# Designing an antibody Fv against an archaeal L7Ae family protein

The target is a ribosomal L7Ae/L30e/S12e/Gadd45 family protein from Candidatus Woesearchaeota archaeon.

Target sequence: MSETTDIRKTIRDKKVYYGADITLKMIKTGSAHEVFVASNCPERIKRDLRRNCQIANTKLNELEENNEELGNICKKPFSVSVLCY

Starting heavy (HC) and light (LC) variable domains, each numbered sequentially: VH: QVQLVQSGAEVKKPGASVKVSCKASGYNFTNSAIHWVRQAPGQGLEWIGKIALFFLSIHFNQKFEDRATLTVDRSTSTVYMELSSLRSEDTAVYYCAKARNGILDYWGQGTTVTVSS VL: DIQMTQSPSSLSASVGDRVTITCRTSGNIDGGLAWYQQKPGKAPKLLIYNDDNLADAVPSRFSGSGSGTDYTLTISSLQPEDFATYYCQHHGGASLTFGGGTKVEIK

Computed backbone of the complex, before any changes:
């Protein structure tokens, strides 16, 4: 059993950070509340996210939406592979 | 135990539509995707499309974009694939498959759709 | 779109043979290749994911390897239950394509 976070609400209500590098930094500093990763994000990056989120006890959502779909959901003119808030 | 159960075989005439169901159980349905793959007699596997269930994002193989529809009933954990304007070359076994990170790790039993006059 | 070319399209082999099947991609991929086994009348079964990881309950005689545009599935010692058709698939893209398949037949 898990809770589903509506990213559309989150984008409206919170500052969202895009990109693997800033997300990993925010996980390591305890600043990331929740992380989302697109299905076609490179496996090396996904492994890093899993390891760091486990250590930091940060919720990680591994989506089946791809980076184009996630970008559209976030209403960005670019593809989004990783985001956090 | 992951299980995908599909609806039964269909016989259709050209120009009709078919709607195949895929009921999922034994895993977190919301955090997954259902893909549809078909196989014509004696042929290889052909990807039709997917529905990613976290945000209900749908993507189709370009070949099927104008004829295929995916819908979901979250209350029954069931995905439906509808293919319209059927032709004889649409005769195939239609599979649903559960994805995780794009990996089709569990497959339904298949639904035979026969399109003949 | 990434196209997948499997070779050979078919092969004949004896029990105990080492069998190698190749999947070539139309452009470099950053991994994300899967292999499936299909027997007549049955749904495909996942064998290998992320290039070289064995799926649950898959015998260790199966292995995957490759990088860039060239990927292989190897069966180190062919068993009677391994006579089937094998498909590669790239699972890291937005759209999915399968290779054309390789039928492994008894010699």
């Amino acid at each position: 059993m898990s809770e589903t976070t509506d990213i559309r609400k989150t984008i409206r209500d919170k500052k969202v950070y895009y990109g693997a590098d800033i997300t990993l930094k925010m996980i390591k500093t305890g600043s990331a509340h929740e992380v989302f990763v697109a299905s076609n994000c490179p496996e090396r990056i996904k492994r890093d996210l899993r390891r760091n989120c486990q250590i930091a006890n940060t919720k990680l959502n591994e989506l089946e939406e791809n980076n184009e779909e996630l970008g559209n959901i976030c209403k960005k003119p670019f593809s989004v592979s990783v985001l956090c808030y | 135990q992951v299980q995908l159960v599909q609806s039964g075989a269909e016989v259709k005439k050209p120009g009709a539509s078919v709607k195949v169901s895929c009921k999922a159980s034994g895993y977190n349905f919301t955090n997954s995707a259902i893909h549809w793959v078909r196989q014509a007699p004696g042929q290889g596997l052909e990807w039709i499309g997917k529905i990613a269930l976290f945000f209900l994002s749908i993507h189709f193989n370009q070949k099927f974009e104008d004829r295929a529809t995916l819908t979901v009933d979250r209350s029954t954990s069931t995905v439906y694939m509808e293919l319209s304007s059927l032709r004889s070359e649409d005769t195939a076994v239609y599979y649903c498959a559960k994805a995780r990170n794009g990996i089709l790790d569990y497959w339904g039993q298949g639904t035979t759709v026969t399109v003949s006059s | 779109d990434i196209q997948m070319t499997q070779s050979p399209s078919s092969l004949s082999a004896s029990v105990g043979d080492r069998v190698t099947i190749t999947c070539r991609t139309s452009g470099n991929i950053d991994g994300g290749l899967a292999w499936y086994q299909q027997k007549p009348g049955k749904a495909p079964k996942l064998l290998i994911y992320n290039d070289d990881n064995l799926a649950d309950a898959v015998p260790s005689r199966f292995s995957g390897s490759g990088s860039g545009t060239d990927y292989t599935l190897t069966i180190s010692s062919l068993q009677p239950e391994d006579f089937a058709t094998y498909y590669c698939q790239h699972h890291g893209g937005a759209s999915l394509t399968f290779g054309g398949g390789t039928k492994v037949e008894i010699k």

All structures and effects described here are computed, not measured, and real binding may differ.

## The HC loops and target E64

Trial 1 makes three HC mutations: F to L at position 55, R to G at 100 and N to L at 101. F55 packs against target I7, L63, E65 and I73, while R100 grazes E64. N101 hydrogen-bonds to target K46 and E62 and, through its backbone, to E64. The variant's predicted effect is to reduce binding. No reliable pose emerges, though leucine at 101 plainly cannot supply the side-chain hydrogen bonds.

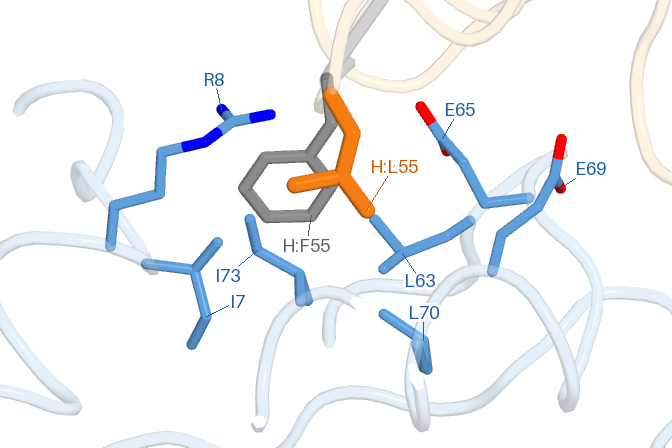
HC F to L at position 55 near target I7, L63, E65 and I73, with the old side chain gray, the new one orange and target residues blue. The close-ups each come from a single predicted structure, whose polar contacts are dashed; the text counts only contacts that most of the models share.

Trial 2 changes F to E at HC position 55, on the same patch, and G to Y at LC position 93, which brushes target N40. As a result, predicted affinity decreases. The placement is uncertain, but a carboxylate is probably unwelcome between target I73 and the acidic E65.

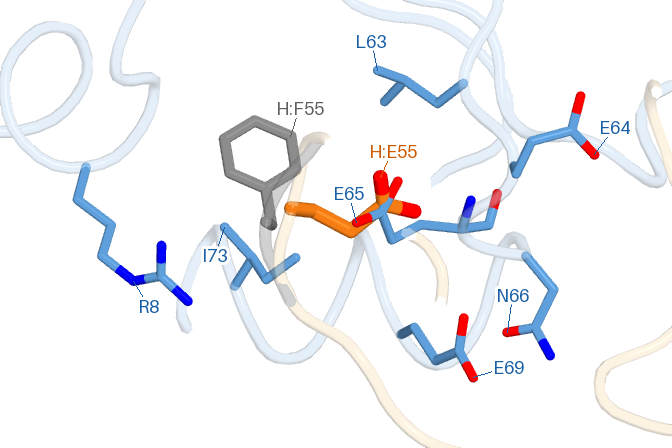
HC F to E at position 55, overlaid on the earlier pose, near target L63, E65 and I73.

Trial 3 changes N to W at HC position 101 and G to N at HC 102. Both old residues make backbone hydrogen bonds to target E64. If the pair is introduced, binding is expected to weaken. No dependable pose is found; larger side chains may crowd this close approach.

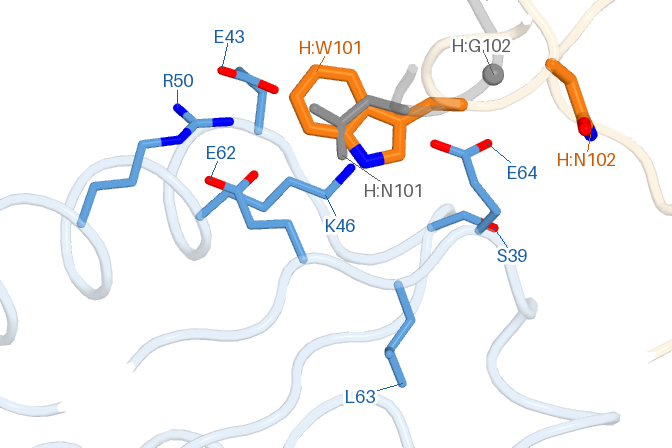
HC N to W at position 101 and G to N at 102, near target K46, E62 and E64.

Trial 4 combines A to V at HC position 33, N to S at HC 101 and N to H at LC 50. A33 rests on target E64, N101 bonds to K46 and E62, and LC N50 lies against target E43. Predicted binding is greatly diminished, and the pose is unresolved. Valine may be too bulky, or serine too short to reach asparagine's partners.

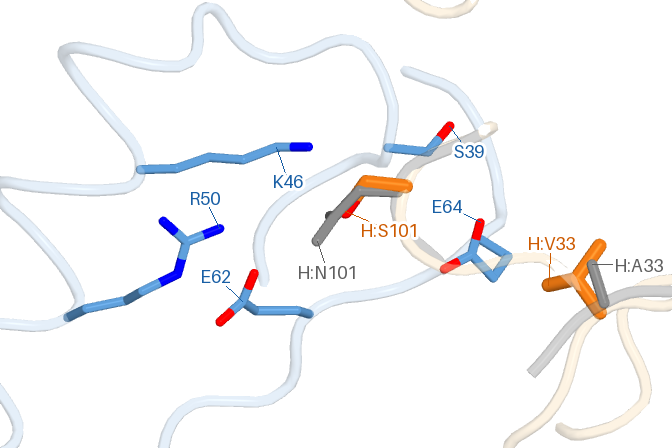
HC N to S at position 101 and A to V at 33, overlaid on the earlier pose, near target K46, E62 and E64.

Trial 5 changes A to K at HC position 33, L to K at HC 56 and A to L at LC 94. A33 sits on target E64, and the other two skim E65 and N66, respectively. The variant gives a large predicted loss of affinity, with no trustworthy pose. Lysine complements glutamate in charge, but position 33 may lack room for it.

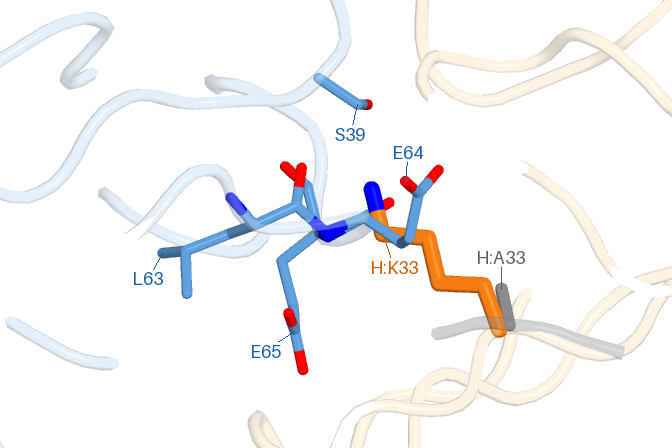
HC A to K at position 33, overlaid on the earlier pose, near target L63, E64 and E65.

## HC position 55 and the LC edge

Trial 6 changes F to Y at HC position 55, D to S at LC 30 and A to S at LC 94. F55 covers target I7, L63, E65 and I73, D30 forms a salt bridge with target R44, and A94 just reaches N66. The predicted effect is to improve binding, and this variant becomes the incumbent.

HC Y55 hydrogen-bonds to the backbone of target I7 and packs against I7, R8, E65 and I73. LC S94 settles against target N66, while LC S30 gives up the salt bridge and only grazes E43. HC N31 gains a hydrogen bond to target T4, and HC F54 trades L63 for D6. Tyrosine plausibly helps by adding a polar anchor to the ring's packing.

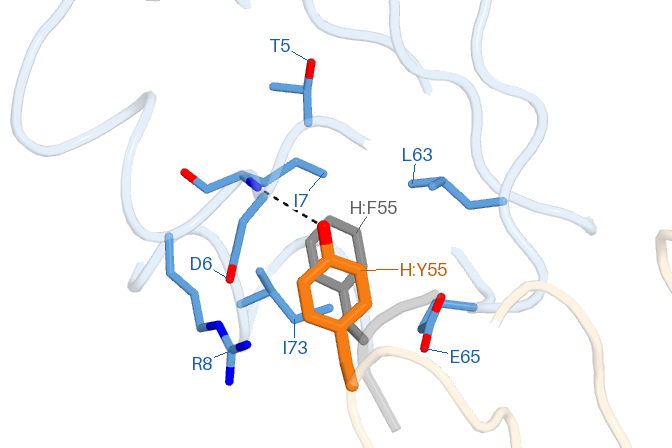
HC F to Y at position 55, near target I7, R8, E65 and I73.

Trial 7 changes S to R at LC position 30 and G to I at LC 93, which lightly touch target E43 and N40, respectively. As a result, predicted affinity falls sharply. With no credible pose, we can only suspect that this edge has little room for large residues.

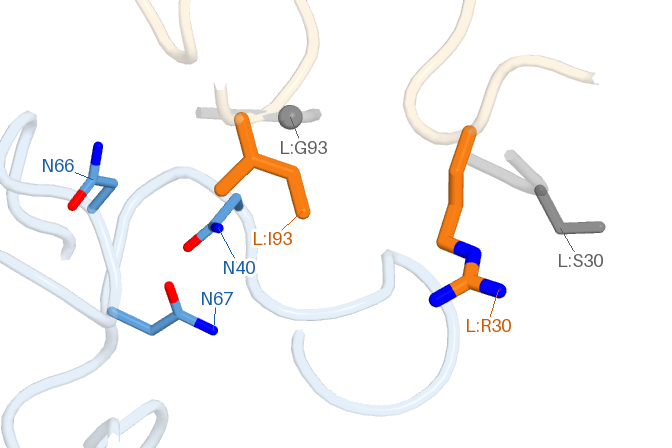
LC G to I at position 93 and S to R at 30, with target N40, N66 and N67.

Trial 8 changes only Y to F at HC position 55, removing the hydroxyl from the residue bonded to target I7. If this mutation is made, binding is expected to weaken. The ring still packs and regains target L63 and a backbone bond to E65, but the pose shifts. The hydrogen bond to I7 disappears, as do those from HC N31 to target T4 and HC K50 to target E64. This isolates an advantage of tyrosine over phenylalanine, probably in how it seats the loop.

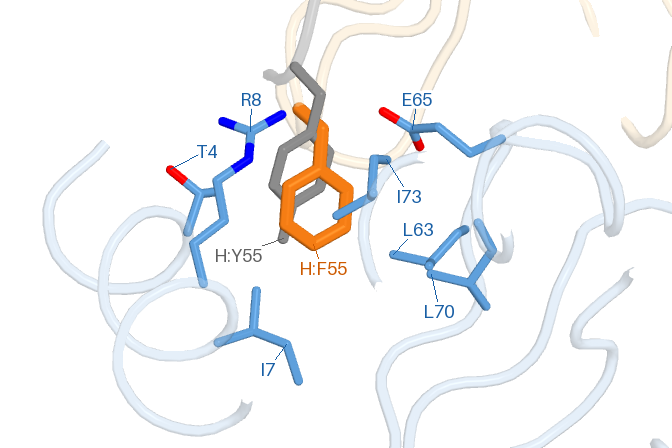
HC Y to F at position 55, near target I7, R8, L63, E65 and I73.

## The acidic stretch from target E62 to E69

Trial 9 makes three HC mutations: N to R at position 31, S to D at 57 and N to D at 101. Their old side chains hydrogen-bond to target T4, E65 and E62, respectively. Predicted binding is much diminished. The pose is uncertain, but both aspartates would face glutamates, so repulsion is a likely contributor.

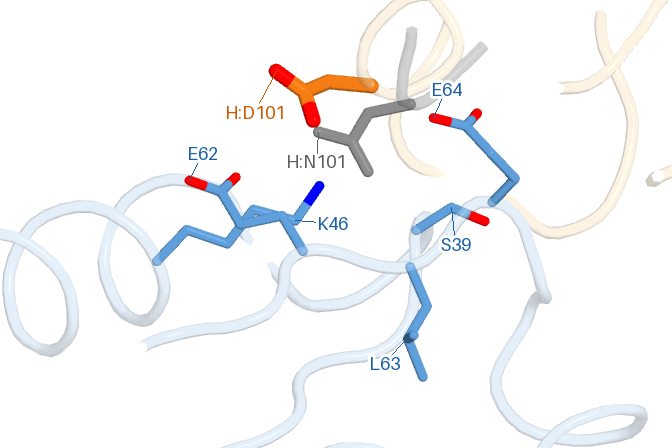
HC N to D at position 101, overlaid on the earlier pose, near target K46, E62 and E64.

Trial 10 changes Y to L at HC position 55, the residue anchored to target I7, and S to G at LC 30, which brushes E43. The variant gives roughly equal predicted affinity, and the incumbent stays. L55 packs against target E65 and I73, while G30 makes no lasting contact. In a shifted pose, HC K50 loses its bonds to target E64 and E69, but HC T30 picks up T4 and HC N31 moves to N61 and L63. These contacts may compensate, so tyrosine is not the only workable choice.

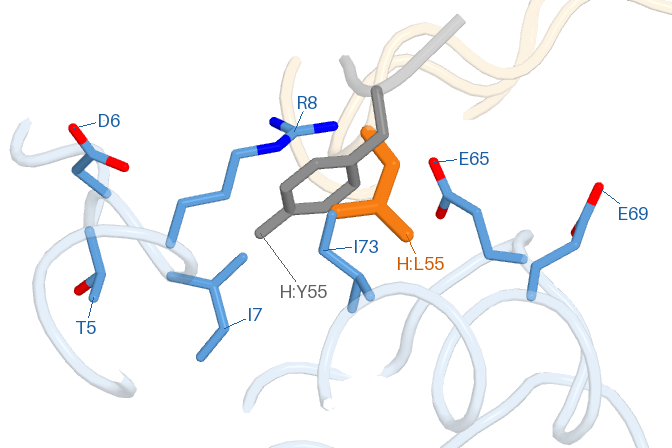
HC Y to L at position 55, near target I7, E65 and I73.

Trial 11 changes S to P at HC position 57 and S to R at LC 30. S57 hydrogen-bonds to target E65 and lies against E69, while S30 grazes E43. The predicted effect is to reduce binding greatly, leaving no reliable pose. Proline removes a hydroxyl and may distort the loop. LC R30 is also suspect, having featured in trial 7, though it is never tested alone.

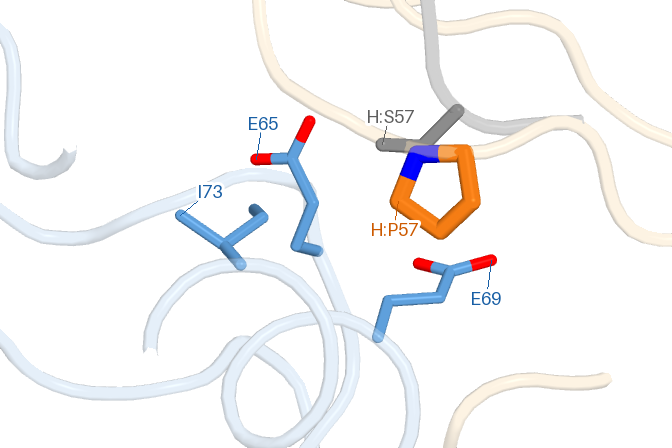
HC S to P at position 57, overlaid on the earlier pose, near target E65, E69 and I73.

Trial 12 changes S to Y at HC position 57 and N to Q at HC 101. S57 contacts target E65 and E69, and N101 bonds to E62 and E64. As a result, predicted affinity increases, and this becomes the incumbent.

Y57 loses serine's hydrogen bond but spreads over target E65, E69, N72 and I73. Q101 keeps the backbone bond to target E64, packs against S39 and E62, and hydrogen-bonds to K46 and the backbone of E62 and L63. The broader ring and the longer amide could each contribute.

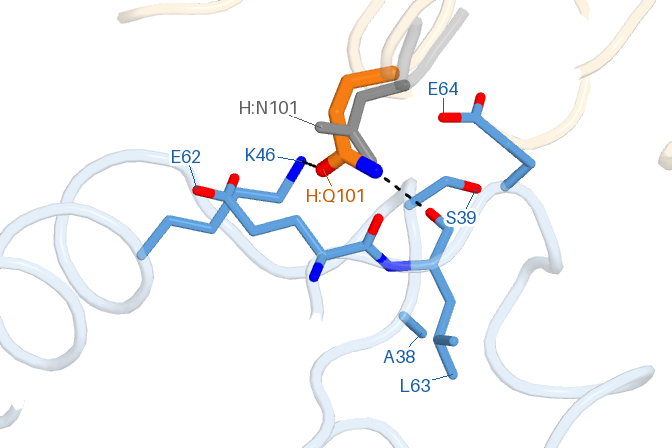
HC N to Q at position 101, near target S39, K46, E62, L63 and E64.

## CDR-L2 and the flanks of the interface

Trial 13 changes N to R at LC position 50, where asparagine hydrogen-bonds to target E43. If this mutation is introduced, binding is expected to improve, and the variant takes over as incumbent. LC R50 leaves E43 and forms a salt bridge with target E62. It also packs against the target's own R50, and the salt bridge apparently outweighs the repulsion between these like charges.

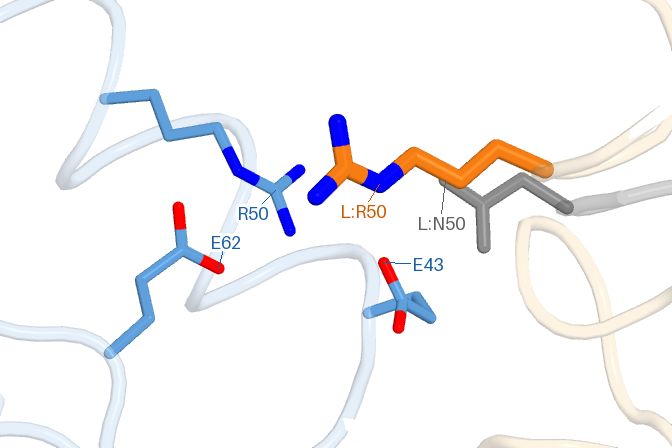
LC N to R at position 50, near target E43, R50 and E62.

Trial 14 changes F to Q at HC position 54 and R to L at HC 100. F54 packs against target T4 and D6, while R100 has only a glancing contact with E64. Predicted binding is strongly diminished. Q54 merely skims target T4, T5, D6 and E65, and L100 still just grazes E64. Lost ring packing is a likely cause, although removing a positive charge near the glutamates may also matter.

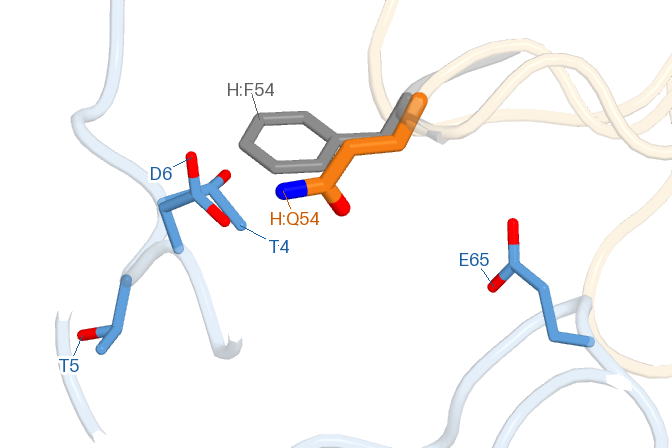
HC F to Q at position 54, near target T4, T5, D6 and E65.

Trial 15 changes Y to N at HC position 55, Y to R at HC 57 and G to R at LC 92. The tyrosines together cover target I7, R8, E65, E69, N72 and I73, and G92 brushes S39 and N40. The variant gives a large predicted loss of affinity. No convincing pose remains, perhaps because polar replacements cannot cover the surface around I73 as the rings do.

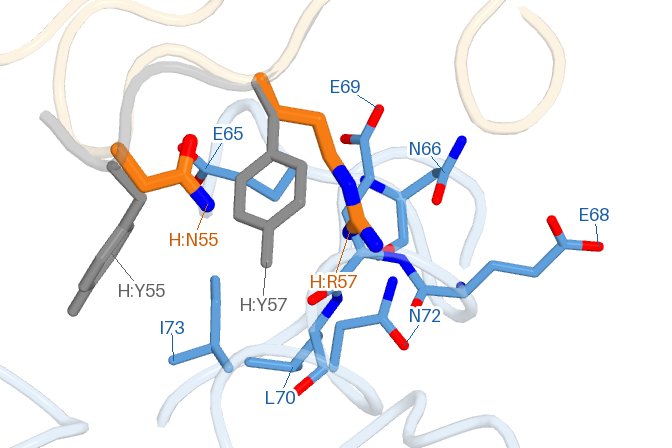
HC Y to N at position 55 and Y to R at 57, overlaid on the earlier pose, near target E65, E69, N72 and I73.

## The whole interface

The best design comes from trial 13 and is predicted to bind far better than the start, in a confidently modelled pose. It carries HC Y55, Y57 and Q101 with LC S30, R50 and S94.

Final sequences: VH: QVQLVQSGAEVKKPGASVKVSCKASGYNFTNSAIHWVRQAPGQGLEWIGKIALFYLYIHFNQKFEDRATLTVDRSTSTVYMELSSLRSEDTAVYYCAKARQGILDYWGQGTTVTVSS VL: DIQMTQSPSSLSASVGDRVTITCRTSGNISGGLAWYQQKPGKAPKLLIYRDDNLADAVPSRFSGSGSGTDYTLTISSLQPEDFATYYCQHHGGSSLTFGGGTKVEIK

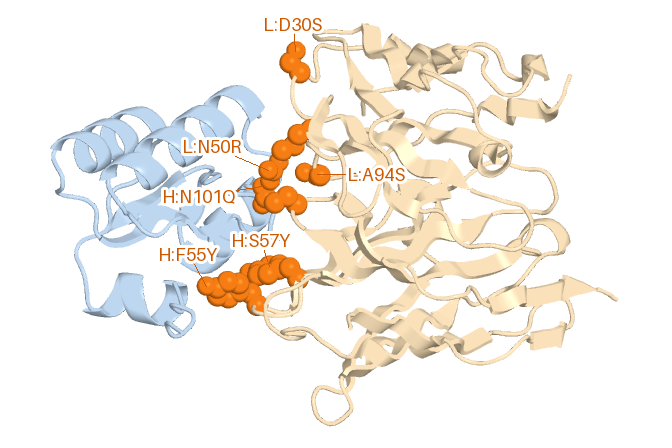
The final complex, with the target pale blue, the binder pale orange and side chains that differ from the start as orange spheres.

The predictions favor rings on CDR-H2: F54 against target T4 and D6, Y55 at I7 and I73, and Y57 along E69 to I73. Leucine can be tolerated at HC 55. They also favor a long neutral amide at HC 101 to reach target K46 and the backbone of E62 and L63. Positive charge suits places where it meets a glutamate, as LC R50 does with target E62 and HC K50 with E69. Small residues fit HC 33 and 102 beside target E64, and serine fits LC 94 beside N40 and N66.

The predictions disfavor acidic residues facing the target's glutamates, proline at HC 57, polar replacements for the CDR-H2 rings, and bulk at HC 33 or LC 30 and 92 to 94. These warnings come from combined mutations, so each is less certain than the single-mutation evidence for HC Y55 and LC R50.